Student: The target is the cobalamin biosynthesis protein CbiX from Pseudomonadota: MQSLILFAHGARDPAWAAPFERLRALTRAAMPQASVELAFLELMQPDLPSVVAQQVAAGSQRITVIPVFLGQGGHVRRDLPQLLEQLRQAHPQAEIRTVPAVGEDEAVLQAIAAYCVAAGS

The starting minibinder is: SEEKDRIRAEFRFQVGQVRLFYDMYKYGRRQGDETMADAGVILFFVAAGDAFYVFRTYIQDDPELYEDLKDLKQEVDDKIADVLEIERKR

Modelled complex:
């Protein structure tokens, strides 16, 4: 079983989760064979360690953490690798990997460009 | 200081991203382009999350940085409230 974990910033307002739940729904529709879950870096549950533990317990052997960030700030570069290493040590039976943040993806950039072209007309 | 100037620049850049994706979202909703509006609102909250993390971590407890940047933070809060209200009515 494969798991995708959409990893995003949290906030205190519960309504904050809604756009990320939308993203999860779109992702689930495109990959119905995968388990797709949300995790939050701070201020909201569930956190990344909890979601990873739950997915491993459910039989997932491949876990991909998708950083839902735009920024290239130090917190992404510094904190996420350390957290992933801790999780790999805690769950040696699972392959835990990450991919570039969503802000680096070419298809995302093309969607932004399409807006720029449309609005600039 | 140089560190505070870097924090100001980073936060201002993040607010620029928030503004872009807010405009993209609003344009998509206005045109009935659900794909663009969905991408816009998701990217808007991603950008807002990045900005709020920087504000909470480096700005809110530093009186000089707070006074410099609080109006931009309020702008982001106002846009979040607007987007959430639009989405609630749909």
């Amino acid at each position: 079983m494969q798991s995708l974990i959409l990893f995003a910033h949290g906030a205190r307002d519960p309504a904050w989760a809604a756009p990320f739940e939308r993203l999860r729904a779109l992702t689930r529709a495109a990959m119905p064979q995968a388990s797709v879950e949300l995790a939050f870096l701070e201020l909201m549950q569930p956190d990344l360690p909890s979601v990873v533990a739950q997915q491993v317990a459910a039989g997932s052997q491949r876990i991909t953490v998708i950083p839902v960030f735009l920024g290239q700030g130090g917190h992404v570069r510094r904190d996420l690798p350390q957290l992933l290493e801790q999780l790999r040590q805690a769950h040696p039976q699972a392959e835990i990997r990450t991919v570039p943040a969503v802000g680096e993806d070419e298809a995302v950039l093309q969607a932004i460009a399409a807006y720029c072209v449309a609005a600039g007309s | 200081s140089e560190e505070k100037d870097r924090i100001r620049a980073e936060f201002r850049f993040q607010v620029g991203q928030v503004r872009l994706f807010y405009d993209m979202y609003k344009y998509g909703r206005r045109q009935g382009d659900e794909t663009m509006a969905d991408a816009g609102v998701i990217l808007f909250f991603v950008a807002a999350g990045d900005a709020f993390y920087v504000f909470r971590t480096y700005i809110q407890d530093d009186p000089e940085l707070y006074e410099d940047l609080k109006d931009l933070k309020q702008e982001v809060d106002d846009k979040i409230a607007d987007v959430l209200e639009i989405e609630r009515k749909r």

Tutor: Every structure and outcome here is a computed prediction, with nothing measured in a lab.

Student: Is the mutant with binder replacements E10Y and F45V predicted to improve on the start?

Tutor: No, it is roughly equal, so the start remains the current lead. Binder position 10 only grazes a target loop either way. The smaller Val45 still meets target Trp16, Pro19 and Phe20, which may be enough for that hydrophobic patch.

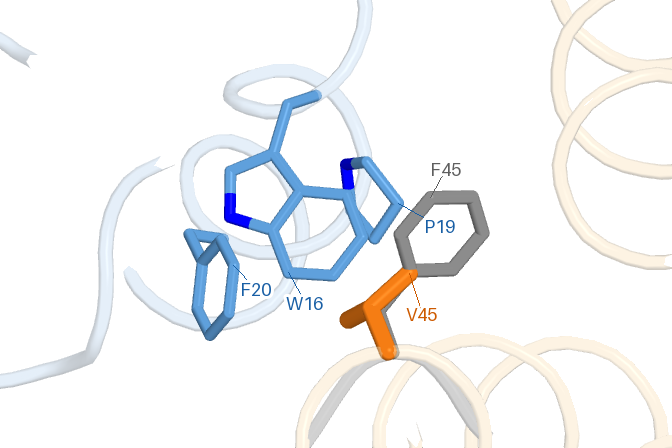
F45V beside target Trp16, Pro19 and Phe20, with the old side chain gray, the new one orange and target residues blue. Only one of the repeated predictions is pictured each time, with dashes for its possible hydrogen bonds; the text follows the consensus of the predictions, so the two can differ.

Student: Does L84Y make the binder stick better?

Tutor: Yes, predicted binding improves, and this becomes the current lead. On the binder's third helix, Tyr84 keeps leucine's contact with target Ala15 and adds a hydrogen bond to the backbone of target Trp16. Either the ring or that bond could be responsible.

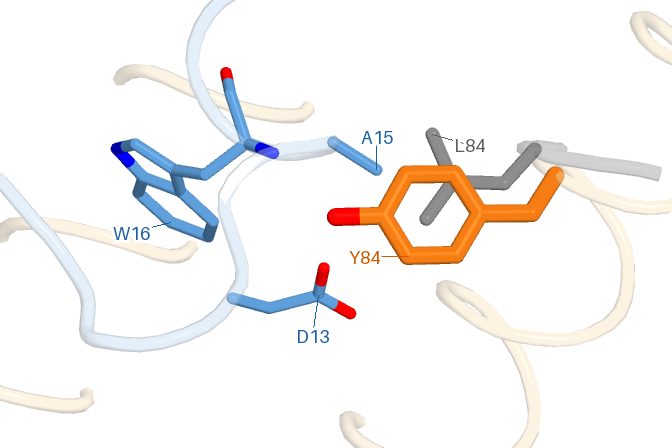
L84Y beside target Asp13, Ala15 and Trp16.

Student: Is F21L with Y58D bad news for binding?

Tutor: No, predicted binding rises, and both join the current lead. Binder Leu21 keeps phenylalanine's contact with target Ile112 but lets go of Leu70. Binder Asp58 hydrogen-bonds to target His75, where tyrosine had no steady partner. That bond may help, but neither replacement can be credited alone.

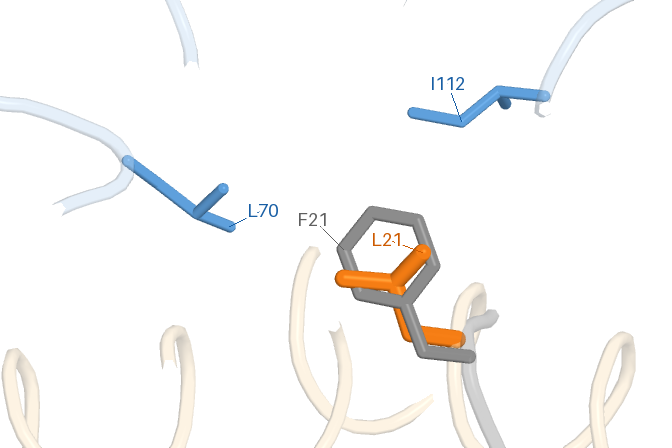
F21L beside target Leu70 and Ile112.

Student: Following D38V, how does the binder compare with the current lead?

Tutor: It is predicted to bind comparably, and is not kept. Binder Asp38 forms a salt bridge with target Arg22, whereas valine merely rests against it. Binder Glu34 takes over the bridge, which plausibly compensates.

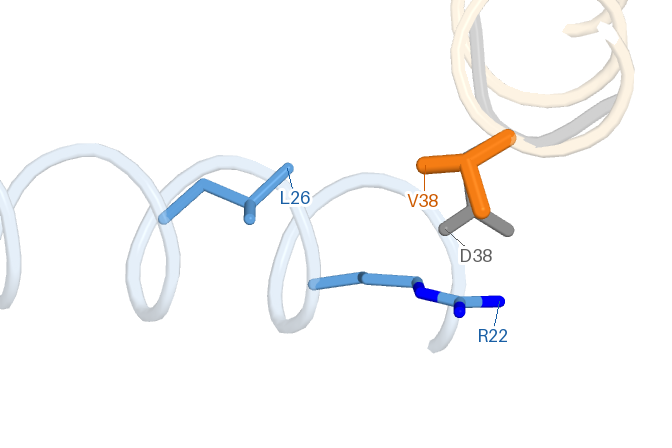
D38V beside target Arg22 and Leu26.

Student: Does the mutant with V41F and L43R bind less well?

Tutor: Yes, far less well in the prediction. Binder Phe41 meets target Pro19 more fully than valine does. But binder Leu43 lies against target Val108 and Ile112, and arginine retains only Val108, while the binder's first helix also loses contacts. A charge in this greasy patch is the likelier culprit.

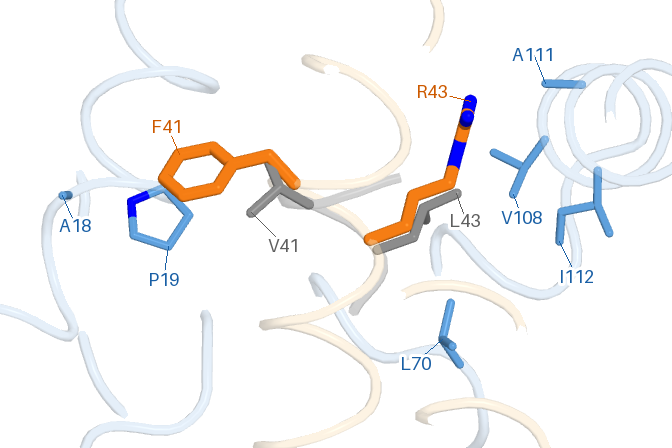
L43R and V41F among target Ala18, Pro19, Leu70, Val108, Ala111 and Ile112.

Student: Does M24V enhance affinity?

Tutor: No, predicted affinity is greatly diminished. From the binder's first helix, Met24 spans target Ala111, Ile112 and Tyr115. Valine reaches only Tyr115, and binder Leu43 loses target Ile112 too. A short, branched side chain apparently cannot fill the space that flexible methionine occupies.

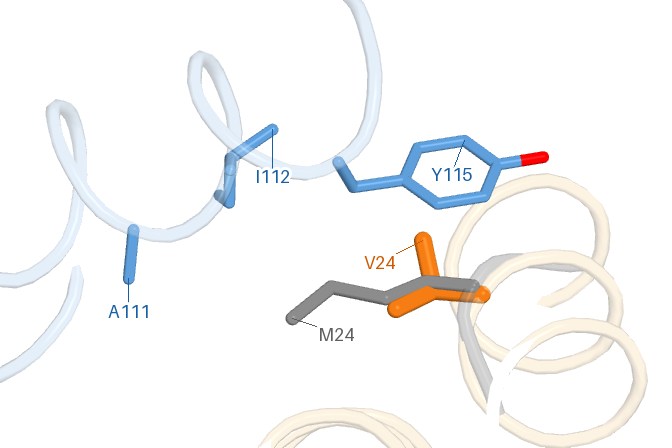
M24V beside target Ala111, Ile112 and Tyr115.

Student: Is L20F with A48F predicted to improve on the current lead?

Tutor: No, it is a large step backward. Binder Phe20 adds target Ile112 and Cys116 to leucine's Tyr115 contact, while binder Leu21 loses Ile112. Binder position 48 touches target Trp16 either way. The rings may crowd the interface, but the contacts alone do not explain such a drop.

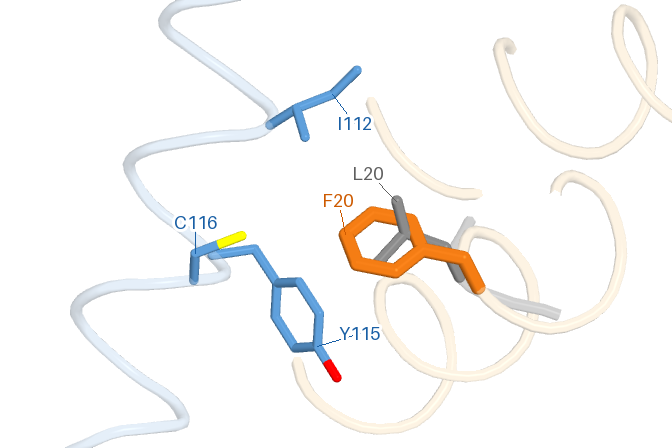
L20F beside target Ile112, Tyr115 and Cys116.

Student: Does Y84F tighten the binder's hold?

Tutor: No, predicted binding stays about where it was, so tyrosine remains. Lacking the hydroxyl, binder Phe84 loses the hydrogen bond to target Trp16 but still touches Ala15. This suggests that tyrosine's advantage over leucine owes more to the ring than to the bond.

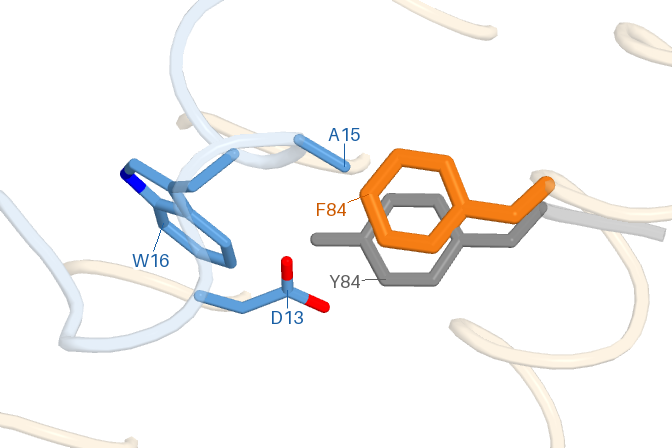
Y84F beside target Asp13, Ala15 and Trp16.

Student: Do Y27P and I42K together hurt binding?

Tutor: Yes, predicted binding suffers badly. In the current lead, binder Tyr27 covers target Tyr115, Ala118 and Ala119 and hydrogen-bonds to the Ala118 backbone, while binder Ile42 sits against target Pro19, Arg22 and Leu23. The mutant cannot be placed reliably, so its contacts are unknown. Proline may disrupt the first helix, and lysine may be unwelcome beside arginine and hydrophobic neighbors.

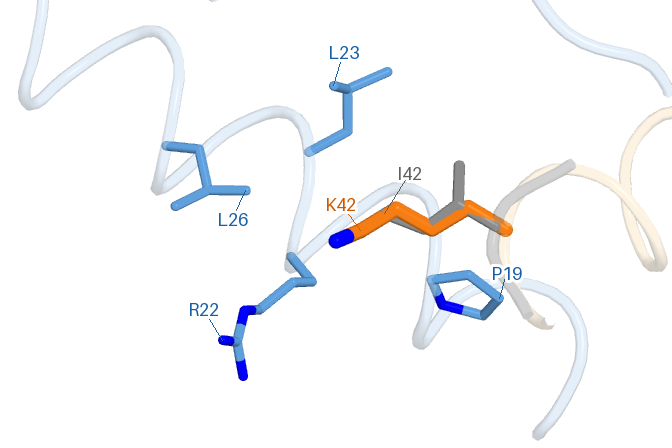
I42K with target Pro19, Arg22, Leu23 and Leu26.

Student: How does the binder compare after M24L and L43F?

Tutor: It is predicted to bind far worse than the current lead. Binder Leu24 keeps target Tyr115 but trades Ala111 and Ile112 for Cys116. Binder Phe43 keeps target Val108 but trades Ile112 for Leu70, and binder Leu21 loses Ile112 as well. Both replacements are hydrophobic, so shape seems to matter here too.

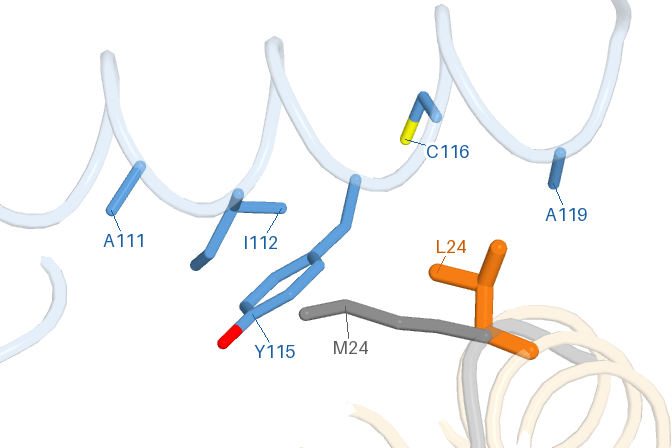
M24L beside target Ala111, Ile112, Tyr115 and Cys116.

Student: Does L20Q with L43A weaken binding?

Tutor: Yes, modelled binding is much weaker. The binder's leucines touch target Tyr115, Val108 and Ile112 between them, whereas neither new residue holds a steady contact. Binder Leu21 and Met24 also come away from target Ile112. Glutamine is probably too polar for this surface and alanine too small, though their effects cannot be separated.

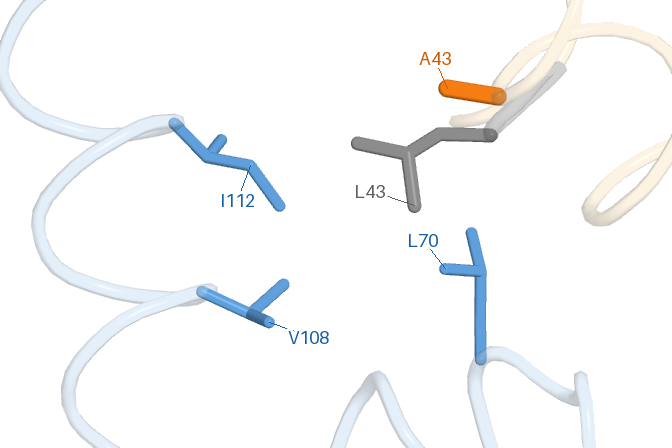
L43A beside target Leu70, Val108 and Ile112.

Student: Does the mutant with M36R and Y53H show enhanced affinity?

Tutor: No, expected affinity is comparable, and the current lead stands. Binder Arg36 leans on target Tyr115 as methionine does, perhaps through its long aliphatic stem. Binder His53 keeps target His9 but gives up tyrosine's contacts with Leu41, Glu42, His75 and Val76, so those loop contacts may contribute little.

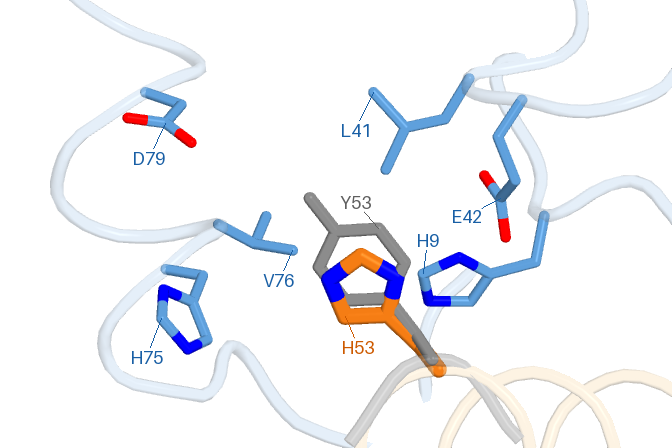
Y53H among target His9, Leu41, Glu42, His75 and Val76.

Student: Is D38H with D50Y a predicted improvement?

Tutor: No, it is a big step backward. Binder Asp50 hydrogen-bonds to the backbone of target Leu70 and Gly71, while tyrosine instead lies against target His9 and Gly73. Binder His38 touches target Arg22 without the salt bridge. Since D38V is tolerated, suspicion falls on position 50, where a compact carboxylate suits the loop's backbone amides.

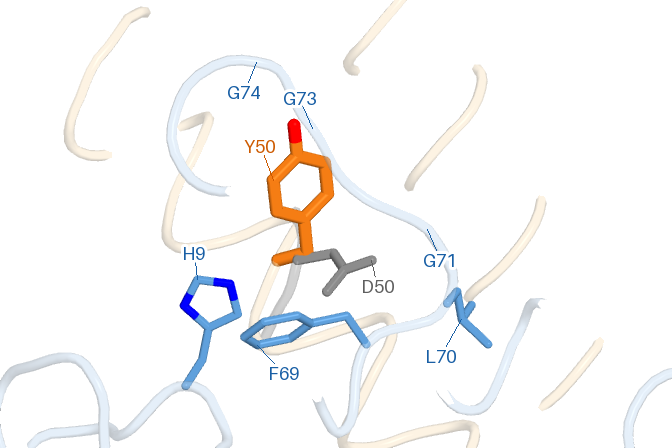
D50Y among target His9, Phe69, Leu70, Gly71 and Gly73.

Student: Do V41W and F52N make the binder stick better?

Tutor: Yes, predicted binding improves, and both enter the current lead. Binder Val41 only brushes target Pro19, whereas tryptophan spreads across Ala18, Pro19 and Arg22. Binder Asn52 largely gives up phenylalanine's contact with target Trp16, while binder Tyr84 settles against target Asp13 and Trp16. The broad indole plausibly helps, but the gain belongs to the pair.

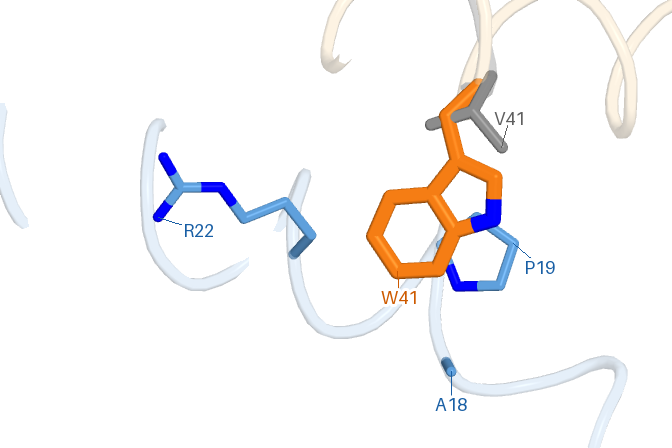
V41W beside target Ala18, Pro19 and Arg22.

Student: Is W41Y bad news for binding?

Tutor: No, the prediction is neutral, and tryptophan stays. Binder Tyr41 retains target Pro19 but not Ala18 or Arg22, suggesting that an aromatic ring over the proline is sufficient.

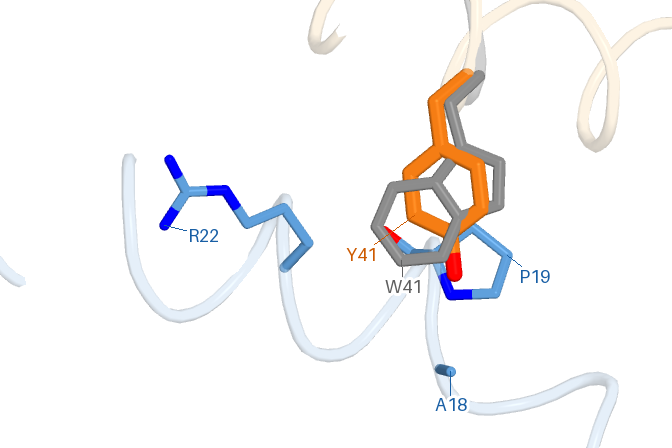
W41Y beside target Ala18, Pro19 and Arg22.

Student: Following Q17S and A48K, how does binding compare?

Tutor: It is predicted to be worse than the current lead's. Binder Gln17 rests on target Leu70, which serine scarcely reaches. Binder Lys48 still meets target Trp16, but brings bulk and charge where alanine sits. Either change could be costly.

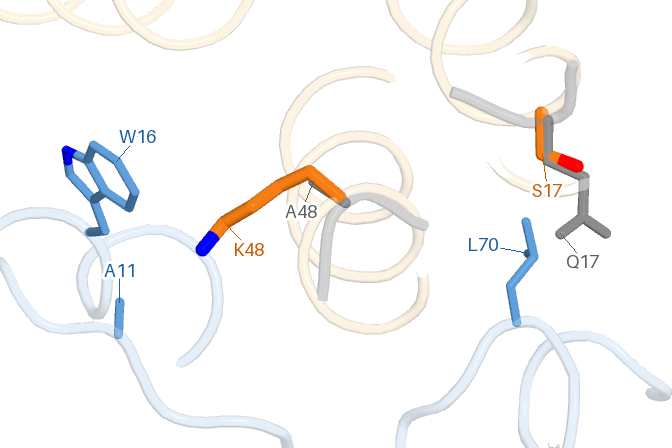
A48K and Q17S with target Ala11, Trp16 and Leu70.

Student: Does the mutant with I42M and D50N bind less well?

Tutor: Yes, it is predicted to. Binder Met42 keeps isoleucine's contacts and adds target Leu26. Binder Asn50 hydrogen-bonds to target His9 instead of the Leu70 and Gly71 backbone. Losing that grip on the loop is again the likelier cause, although methionine may contribute.

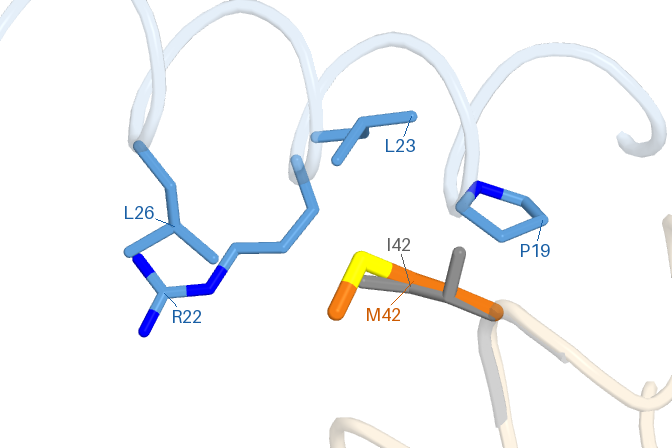
I42M beside target Pro19, Arg22, Leu23 and Leu26.

Student: Does Q17F with F45W enhance affinity?

Tutor: No, computed affinity is diminished. Binder Phe17 still touches target Leu70, and binder Trp45 keeps target Trp16, Pro19 and Phe20 while adding a hydrogen bond to the Trp16 backbone. However, binder Ala48 and Tyr84 no longer nestle against that tryptophan, so the larger ring may displace its neighbors.

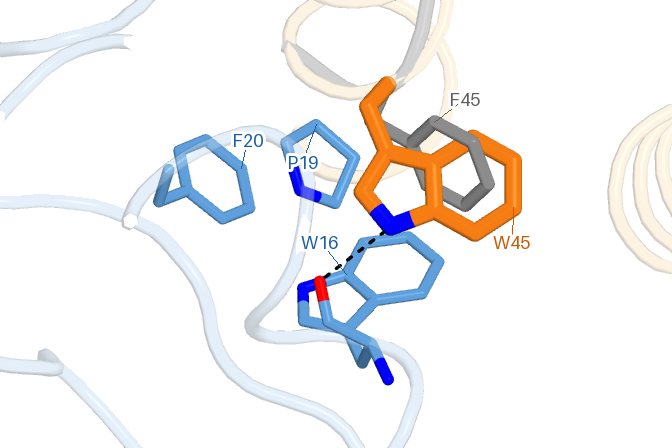
F45W beside target Trp16, Pro19 and Phe20.

Student: Which design ranks best overall?

Tutor: The one carrying F21L, V41W, F52N, Y58D and L84Y. It is predicted to bind far better than the start, with a confidently modelled interface.

Its sequence is: SEEKDRIRAEFRFQVGQVRLLYDMYKYGRRQGDETMADAGWILFFVAAGDANYVFRTDIQDDPELYEDLKDLKQEVDDKIADVYEIERKR

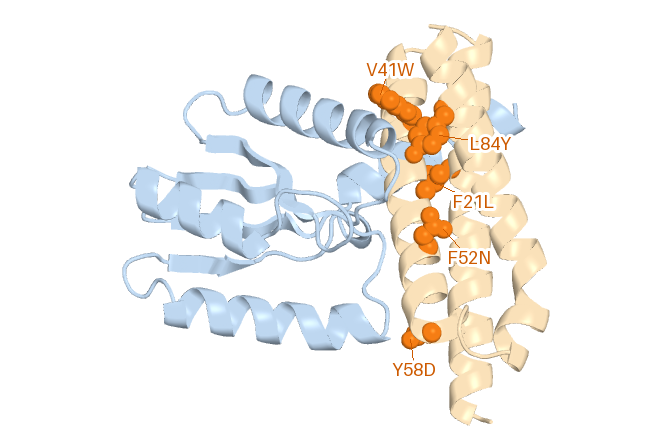
The final complex, with the target pale blue, the binder pale orange and side chains that differ from the start as orange spheres.

Student: What does this target want from a binder?

Tutor: The predictions favor closely fitted hydrophobic side chains against the target helix bearing Val108, Ile112 and Tyr115: binder Leu20, Leu21, Met24 and Leu43, with Tyr27 alongside. Met24 has the clearest support, since the others change only in pairs.

They also favor binder Asp50 for the backbone of target Leu70 and Gly71, and possibly binder Asp58 for target His75. Along the target helix from Ala15 to Leu23, they prefer aromatic rings at binder positions 41 and 84, a hydrophobic residue at 42, phenylalanine or valine at 45, and a small one at 48. Binder positions 36, 38 and 53 appear more forgiving.

They argue against charges in the hydrophobic patches, proline within the first helix, and side chains that fall short or crowd their neighbors, especially around target Ile112.